# Reshaping a nanobody against a HigA antidote protein

The surface this nanobody covers is a largely hydrophobic patch of helices and short loops, with several acidic residues around it. It belongs to a HigA-family addiction module antidote protein from an unclassified Novosphingobium.

Target sequence: MPVSGRRREPMIEPEISLALHPGDWFRTAIVEPYGVDLIELAHHLGFTREHLTALLHGVRPLDHVSAVRLEEAFGVSSEWLLRMQESFDLAQAGQRG

Starting nanobody: QVQLVESGGGLVQAGGSLRLSCAASGFTSSRLIVHWYRQAPGKEREWVAAIYTLSGETHYADSVKGRFTISRDNAKNTVYLQMNSLKPEDTAVYYCNVLEFLPSKRIENYWGQGTQVTVSA

Backbone model:
Amino acid sequence: MPVSGRRREPMIEPEISLALHPGDWFRTAIVEPYGVDLIELAHHLGFTREHLTALLHGVRPLDHVSAVRLEEAFGVSSEWLLRMQESFDLAQAGQRG
Amino acid sequence: QVQLVESGGGLVQAGGSLRLSCAASGFTSSRLIVHWYRQAPGKEREWVAAIYTLSGETHYADSVKGRFTISRDNAKNTVYLQMNSLKPEDTAVYYCNVLEFLPSKRIENYWGQGTQVTVSA
């Protein structure tokens, strides 16, 4: 019995792991092009240097408090940053091991 | 000597428009982030919009996105905030703020004196 159950091949998978970590954005948008001392930057944001370094390299997630500090200090939507973090987390948890 | 001069504030009816200007001079670095903040009576100062002078990238607080536009005149050291579809909730003193990123890798922070925007119902 020929089956017409050939599955339509979706061209779209759940979001591909090209999602940018918000720390990567901050590093490439502000830290590198503007040239700022990391100790000065950590102090300006109220982060420890370890926290800032981990964030800039995508080792730790951007939490709500940190997103608000970035908004207040550098002018970027904290909601946009948090959405970027959510997209990153989804891409890592659901799409690759 | 760094100077920031805001102008363009005033009284306008809800639904109206205003354009604020921030004339900036005296900076020794072209690496600037220029902001507009606002403070309503009895409230904390809040960030409104930013323009990153190196890339031209712009960012907006969610409360003003789609209604306000920040821009820079390439021929002048002036940053504008075009405010459309104004609401009574937009009533505040608006401040220009500049972060200057020095060759020494330090950050300097400058504030203007503010300009009043009042939106009547």
């Amino acid at each position: 019995m020929p089956v017409s159950g050939r599955r339509r091949e979706p061209m779209i998978e759940p979001e591909i792991s090209l999602a940018l970590h918000p720390g990567d954005w901050f590093r490439t948008a502000i830290v590198e092009p503007y040239g700022v001392d990391l100790i000065e930057l950590a102090h300006h944001l109220g982060f420890t240097r370890e926290h800032l370094t981990a964030l800039l390299h995508g080792v730790r997630p951007l939490d709500h408090v940190s997103a608000v500090r970035l908004e207040e200090a550098f002018g970027v939507s904290s909601e946009w940053l948090l959405r970027m973090q959510e997209s990153f987390d989804l891409a890592q948890a659901g799409q690759r091991g | 000597q760094v100077q920031l001069v805001e102008s363009g504030g005033g009284l306008v009816q809800a639904g109206g428009s205003l354009r604020l200007s921030c004339a900036a001079s005296g900076f020794t670095s072209s690496r600037l982030i220029v902001h507009w903040y606002r403070q309503a009576p009895g409230k904390e100062r809040e960030w409104v919009a930013a323009i990153y002078t190196l890339s031209g990238e712009t960012h907006y607080a969610d409360s003003v996105k789609g209604r306000f536009t920040i821009s820079r005149d390439n021929a002048k050291n002036t940053v504008y905030l075009q405010m459309n579809s104004l609401k009574p909730e937009d009533t505040a003193v608006y401040y220009c703020n500049v972060l200057e990123f020095l060759p020494s890798k330090r950050i300097e922070n400058y504030w203007g004196q503010g300009t009043q925007v009042t939106v009547s119902a």

All structures and effects on binding here come from computational prediction, not measurement. Residues are numbered sequentially along each chain, without an antibody numbering scheme.

In the starting model, all three CDRs converge on target Y34. Target F74 meets binder H35, L99, F101 and I107, while framework W47 lies against target E71 and G75 to S77. Each variant is built on the best design so far and compared with it.

## I to Y at position 33, L to V at position 102

Grafting these replacements onto the starting design greatly loosens its predicted grip. Binder I33 packs against target Y34, while binder L102 only grazes target G35. The variant cannot be placed with confidence. A tyrosine may crowd target Y34, but the two changes cannot be separated, and neither is kept.

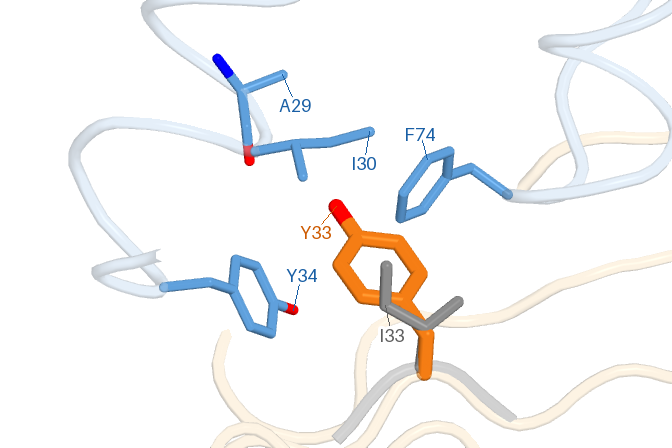
I to Y at position 33, overlaid on the earlier pose, with the old side chain gray, the new one orange and target A29, I30, Y34 and F74 blue. Each close-up shows one of several predicted models, with close polar atoms joined by dashes; some don't hold up in repeat predictions, and the text doesn't count them.

## L to I at position 54, R to M at position 106

The computed binding outlook for this pair is strongly negative. Binder L54 rests on target P33 and Y34, and binder R106 forms a salt bridge with target E40. Methionine cannot make that bridge, and isoleucine branches closer to the backbone than leucine. Either could matter, but there is no reliable pose to inspect.

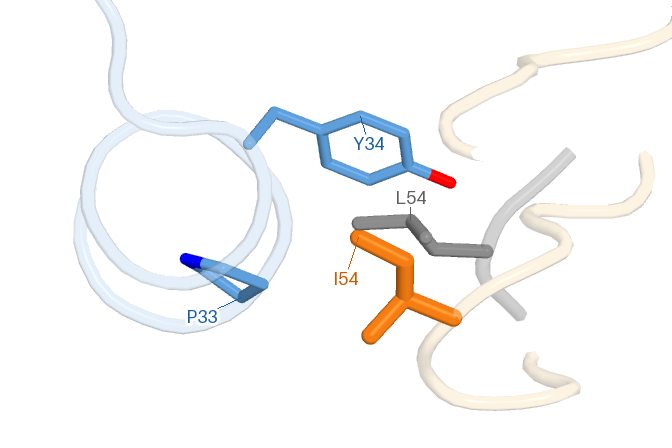
L to I at position 54, beside target P33 and Y34.

## I to V at position 33, Y to S at position 52

The prediction for these replacements is a large loss of binding. Binder Y52 lies against target W25 and I30 and hydrogen-bonds to the backbone of target F74 and G75. Serine probably cannot span that distance, and valine trims the side chain facing target Y34. The model finds no convincing placement.

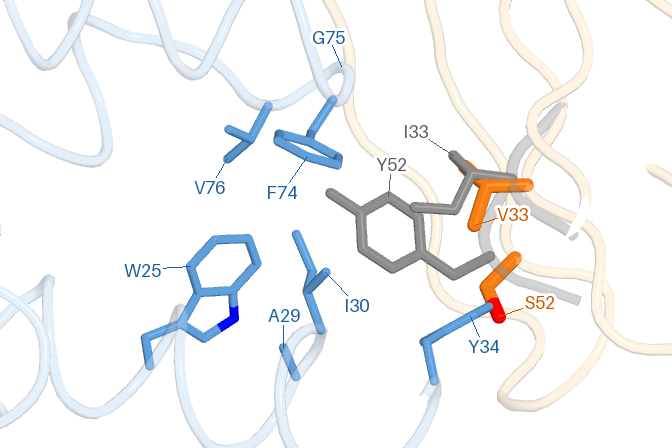
Y to S at position 52 and I to V at position 33, overlaid on the earlier pose near target W25, I30, Y34 and F74.

## L to F at position 54, F to R at position 101

The binder bearing this pair is predicted to engage the target far less tightly. Binder F101 sits among target Y34, V36 and F74, plausibly a poor home for a charge. A ring at position 54 may also fit target P33 and Y34 less well than leucine. The new pose is uncertain, and the starting design stands.

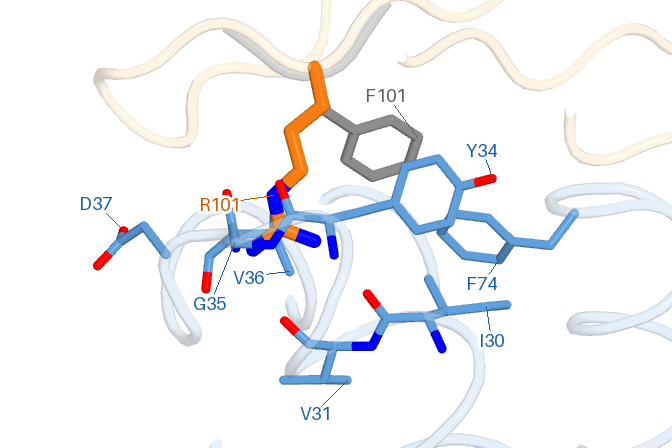
F to R at position 101, overlaid on the earlier pose near target Y34, V36 and F74.

## H to M at position 35, L to S at position 102

Together these replacements produce much tighter predicted binding. Binder H35 touches target F74, whereas methionine reaches both F74 and G75. Serine at 102 gives up leucine's marginal contact with target G35. Elsewhere, binder I33 gains target I30 and binder I107 gains target H44, while binder H59 leaves target W25 and binder D62 loses its hydrogen bond to target S77.

A flexible, nonpolar methionine plausibly suits this patch better than histidine, though the serine may contribute too. Both are carried forward.

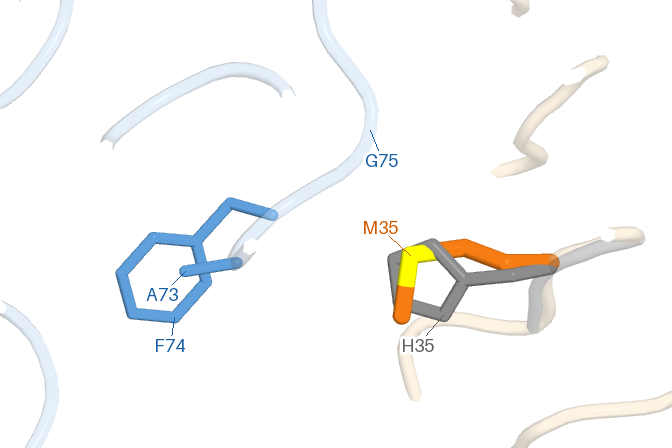
H to M at position 35, beside target A73, F74 and G75.

## F to V at position 101, N to L at position 109

Adding this pair to the best design so far improves its predicted grip. Valine keeps the contacts with target Y34 and V36 but lets go of F74. Leucine at 109 packs against target H44, where asparagine has no lasting contact. The salt bridge from binder R106 to target E40, seen at the start, reappears, and binder I107 loses target F74.

Extending the packing toward target H44 may outweigh what is given up. Both replacements are carried forward.

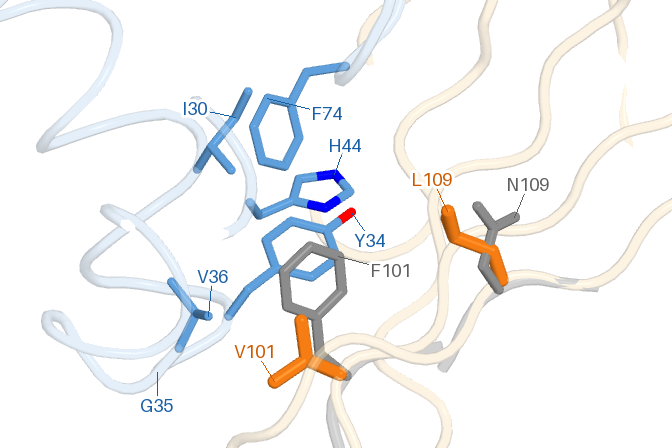
F to V at position 101 and N to L at position 109, with target Y34, V36, H44 and F74.

## Y to I at position 52, V to H at position 101

The modelled outlook for binding with these changes is far poorer. Isoleucine has neither the ring that Y52 sets against target W25 and I30 nor its hydroxyl. Histidine brings polarity to valine's place beside target Y34 and V36. Both are plausible costs, although no dependable pose emerges.

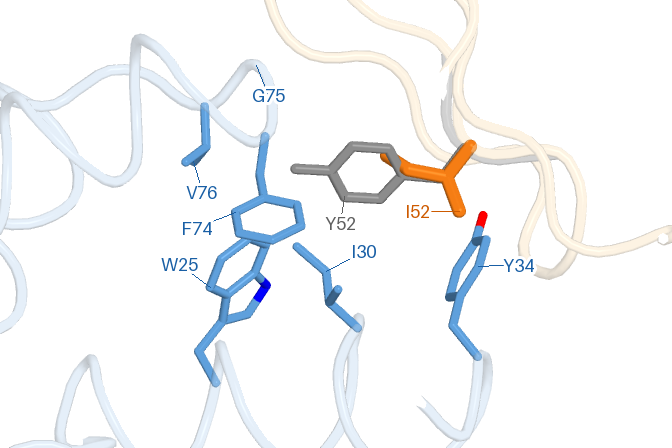
Y to I at position 52, overlaid on the earlier pose near target W25, I30, F74 and G75.

## R to Y at position 31, Y to H at position 52

The computed call on this pair is a large loss. Binder R31 packs against target Y34 and hydrogen-bonds to its backbone, which a rigid tyrosine may not manage. Histidine at 52 remains aromatic but may fall short of the backbone at target F74 and G75. The variant's own contacts are unresolved.

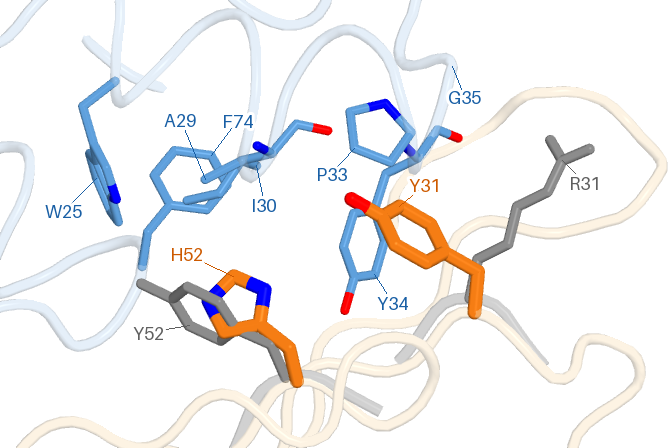
Y to H at position 52 and R to Y at position 31, overlaid on the earlier pose near target W25, I30, Y34 and F74.

## Y to E at position 52, L to T at position 54

With these replacements, the binder is expected to hold the target far less tightly. Glutamate would bring a charge to target W25 and I30, and threonine offers target P33 and Y34 less nonpolar surface than leucine. CDR2 may become too polar, though the pose is too uncertain to tell.

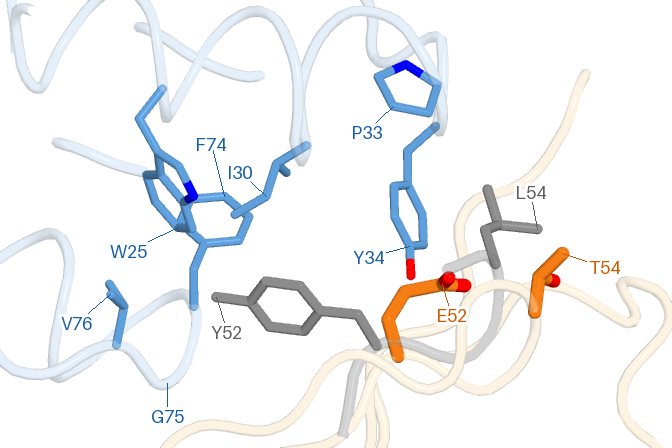
Y to E at position 52 and L to T at position 54, overlaid on the earlier pose near target W25, I30, P33 and Y34.

## M to S at position 35, I to V at position 107

These two changes produce much looser predicted binding. Where methionine packs against target F74 and G75, serine merely brushes G75. Binder I107 contacts target V36, E40 and H44, with a backbone hydrogen bond to E40, but valine retains only H44. A new salt bridge from binder D62 to target R83 apparently cannot repay the lost packing.

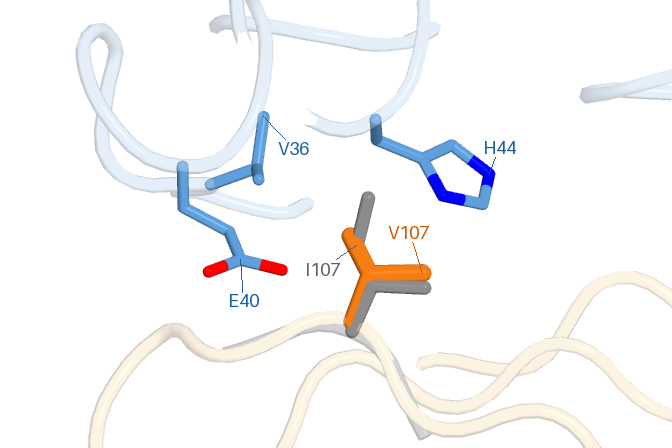
I to V at position 107, with the old binder overlaid on the new pose beside target V36, E40 and H44.

## V to F at position 101, I to G at position 107

Introducing this pair sharply weakens the modelled grip. Phenylalanine at 101 contacts target Y34, V36 and F74 in earlier designs, so suspicion falls more on glycine, which removes the side chain lying against target V36, E40 and H44. Without a trustworthy pose, that remains an inference.

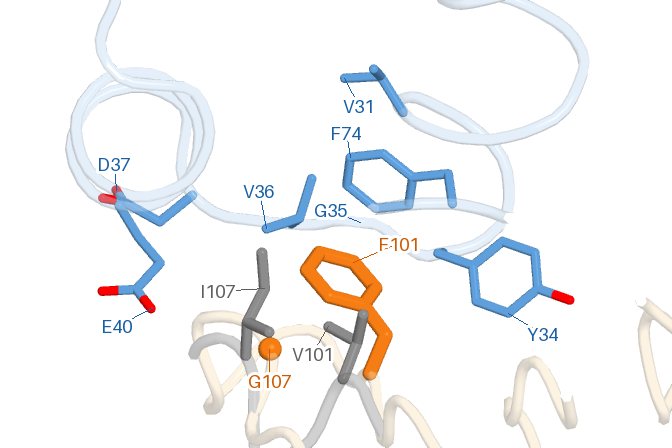
V to F at position 101 and I to G at position 107, overlaid on the earlier pose near target Y34, V36, E40 and F74.

## Y to R at position 52, L to I at position 109

The binding forecast for these replacements is strongly negative. Arginine would put a charge where tyrosine meets target W25 and I30, and isoleucine changes the shape presented to target H44. The model settles on no clear arrangement that could distinguish the two effects.

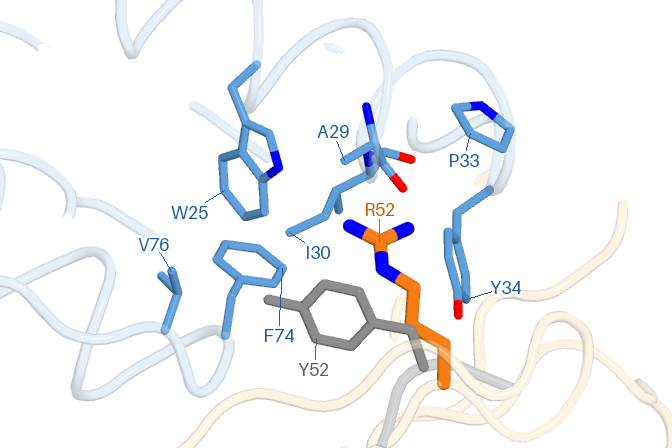
Y to R at position 52, overlaid on the earlier pose near target W25, I30, Y34 and F74.

## R to L at position 31, R to N at position 106

The predicted verdict on this pair is a large loss of binding. Leucine cannot make R31's side-chain hydrogen bond to the backbone of target Y34, and asparagine cannot form a salt bridge with target E40. Removing positive charge near an acidic surface may also hurt, although the variant's placement is unreliable.

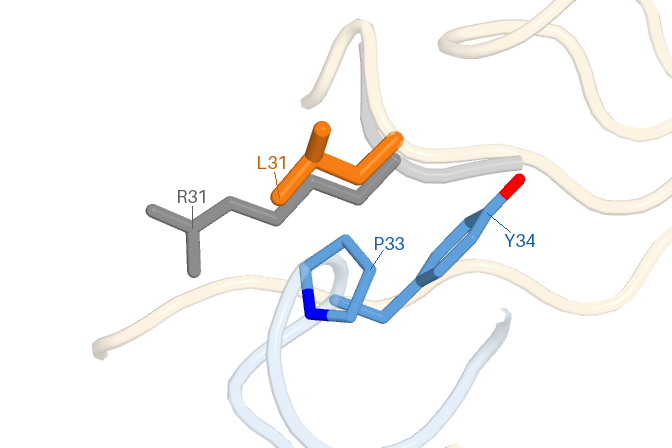
R to L at position 31, overlaid on the earlier pose beside target P33 and Y34.

## L to Y at position 99, I to L at position 107

The binder carrying these replacements is modelled as engaging far less tightly. Binder L99 touches target F74, where tyrosine may be too bulky. Leucine at 107 keeps isoleucine's size but changes its branching against target V36, E40 and H44. No confident contacts are available to test either idea.

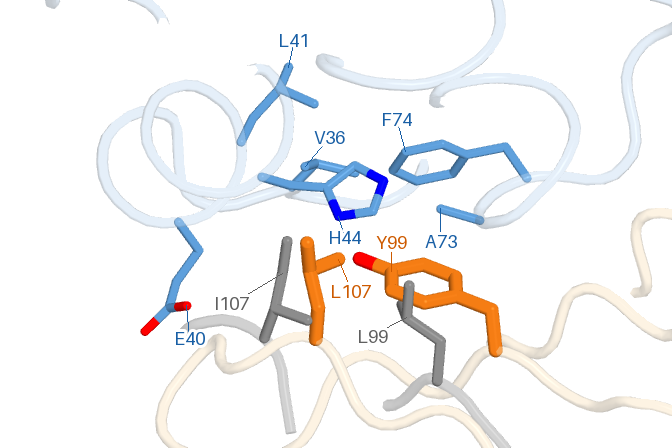
I to L at position 107 and L to Y at position 99, with target V36, E40, H44 and F74.

## R to V at position 31, Y to I at position 52

Compared with the best design so far, this pair gives much weaker computed binding. The old side chains hydrogen-bond to the target backbone, R31 at Y34 and Y52 at F74 and G75. Neither aliphatic replacement can do so, which may explain why no firm pose is found.

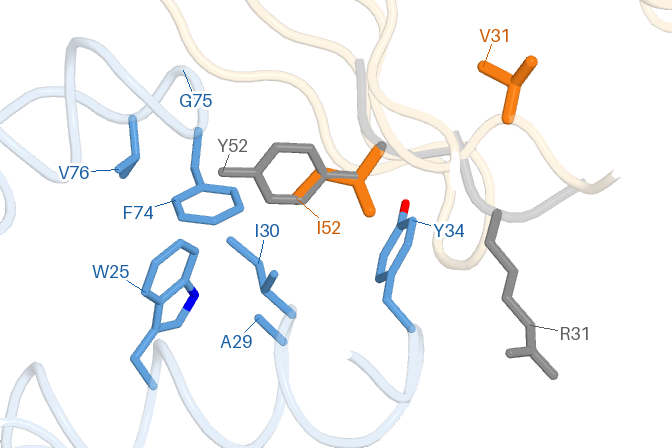
Y to I at position 52 and R to V at position 31, overlaid on the earlier pose near target W25, Y34, F74 and G75.

## L to M at position 54, I to H at position 107

Making these replacements greatly loosens the predicted grip. Methionine is more flexible than the leucine resting on target P33 and Y34, and histidine puts a polar ring in isoleucine's place along target V36, E40 and H44. Poorer packing is plausible, but the variant cannot be positioned reliably.

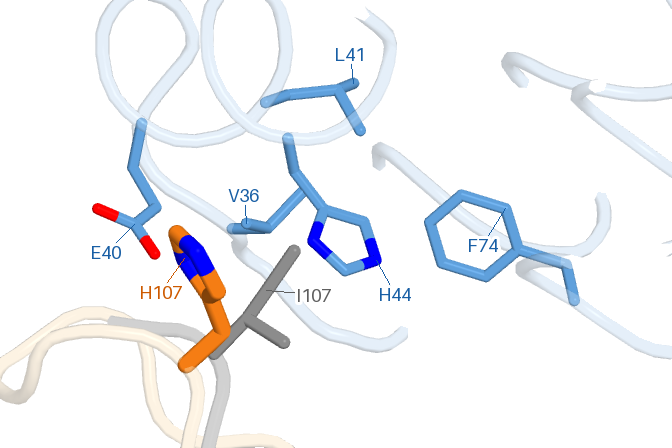
I to H at position 107, overlaid on the earlier pose near target V36, E40 and H44.

## The final design and what this target wants

The best design overall carries H to M at position 35, F to V at position 101, L to S at position 102 and N to L at position 109. Its interface is confidently modelled, and its predicted binding is far better than that of the starting design.

Final sequence: QVQLVESGGGLVQAGGSLRLSCAASGFTSSRLIVMWYRQAPGKEREWVAAIYTLSGETHYADSVKGRFTISRDNAKNTVYLQMNSLKPEDTAVYYCNVLEVSPSKRIELYWGQGTQVTVSA

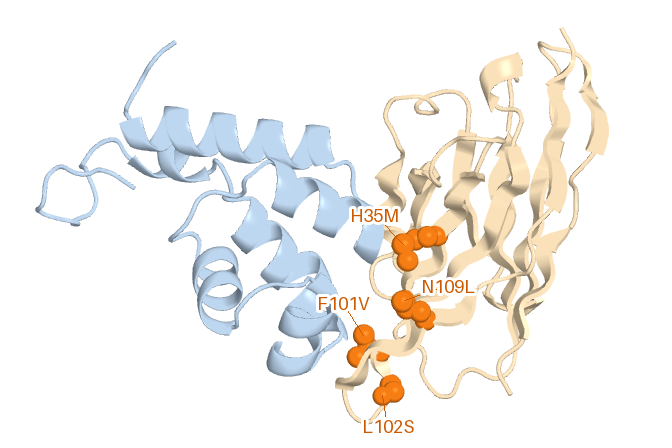
The final complex, with the target pale blue, the binder pale orange and the side chains that differ from the start as orange spheres.

The predictions favor a binder that surrounds target Y34 and covers target F74 and G75, supported by framework Y37 and W47. They favor nonpolar side chains of moderate size: methionine at 35 and leucine at 99 against target F74, valine at 101 against target Y34 and V36, and leucine at 109 against target H44. Position 102 needs no steady contact.

They also favor keeping binder Y52, which combines aromatic packing with hydrogen bonds to the target backbone, along with the branched I33, L54 and I107. Arginines at 31 and 106 supply polar links to target Y34 and E40. Every variant altering one of these residues fares far worse, although replacements always come in pairs, so no single position is shown to be essential. On this evidence, avoid putting charge on the hydrophobic patch, shortening the side chains at 35 and 107, or assuming that leucine and isoleucine are interchangeable.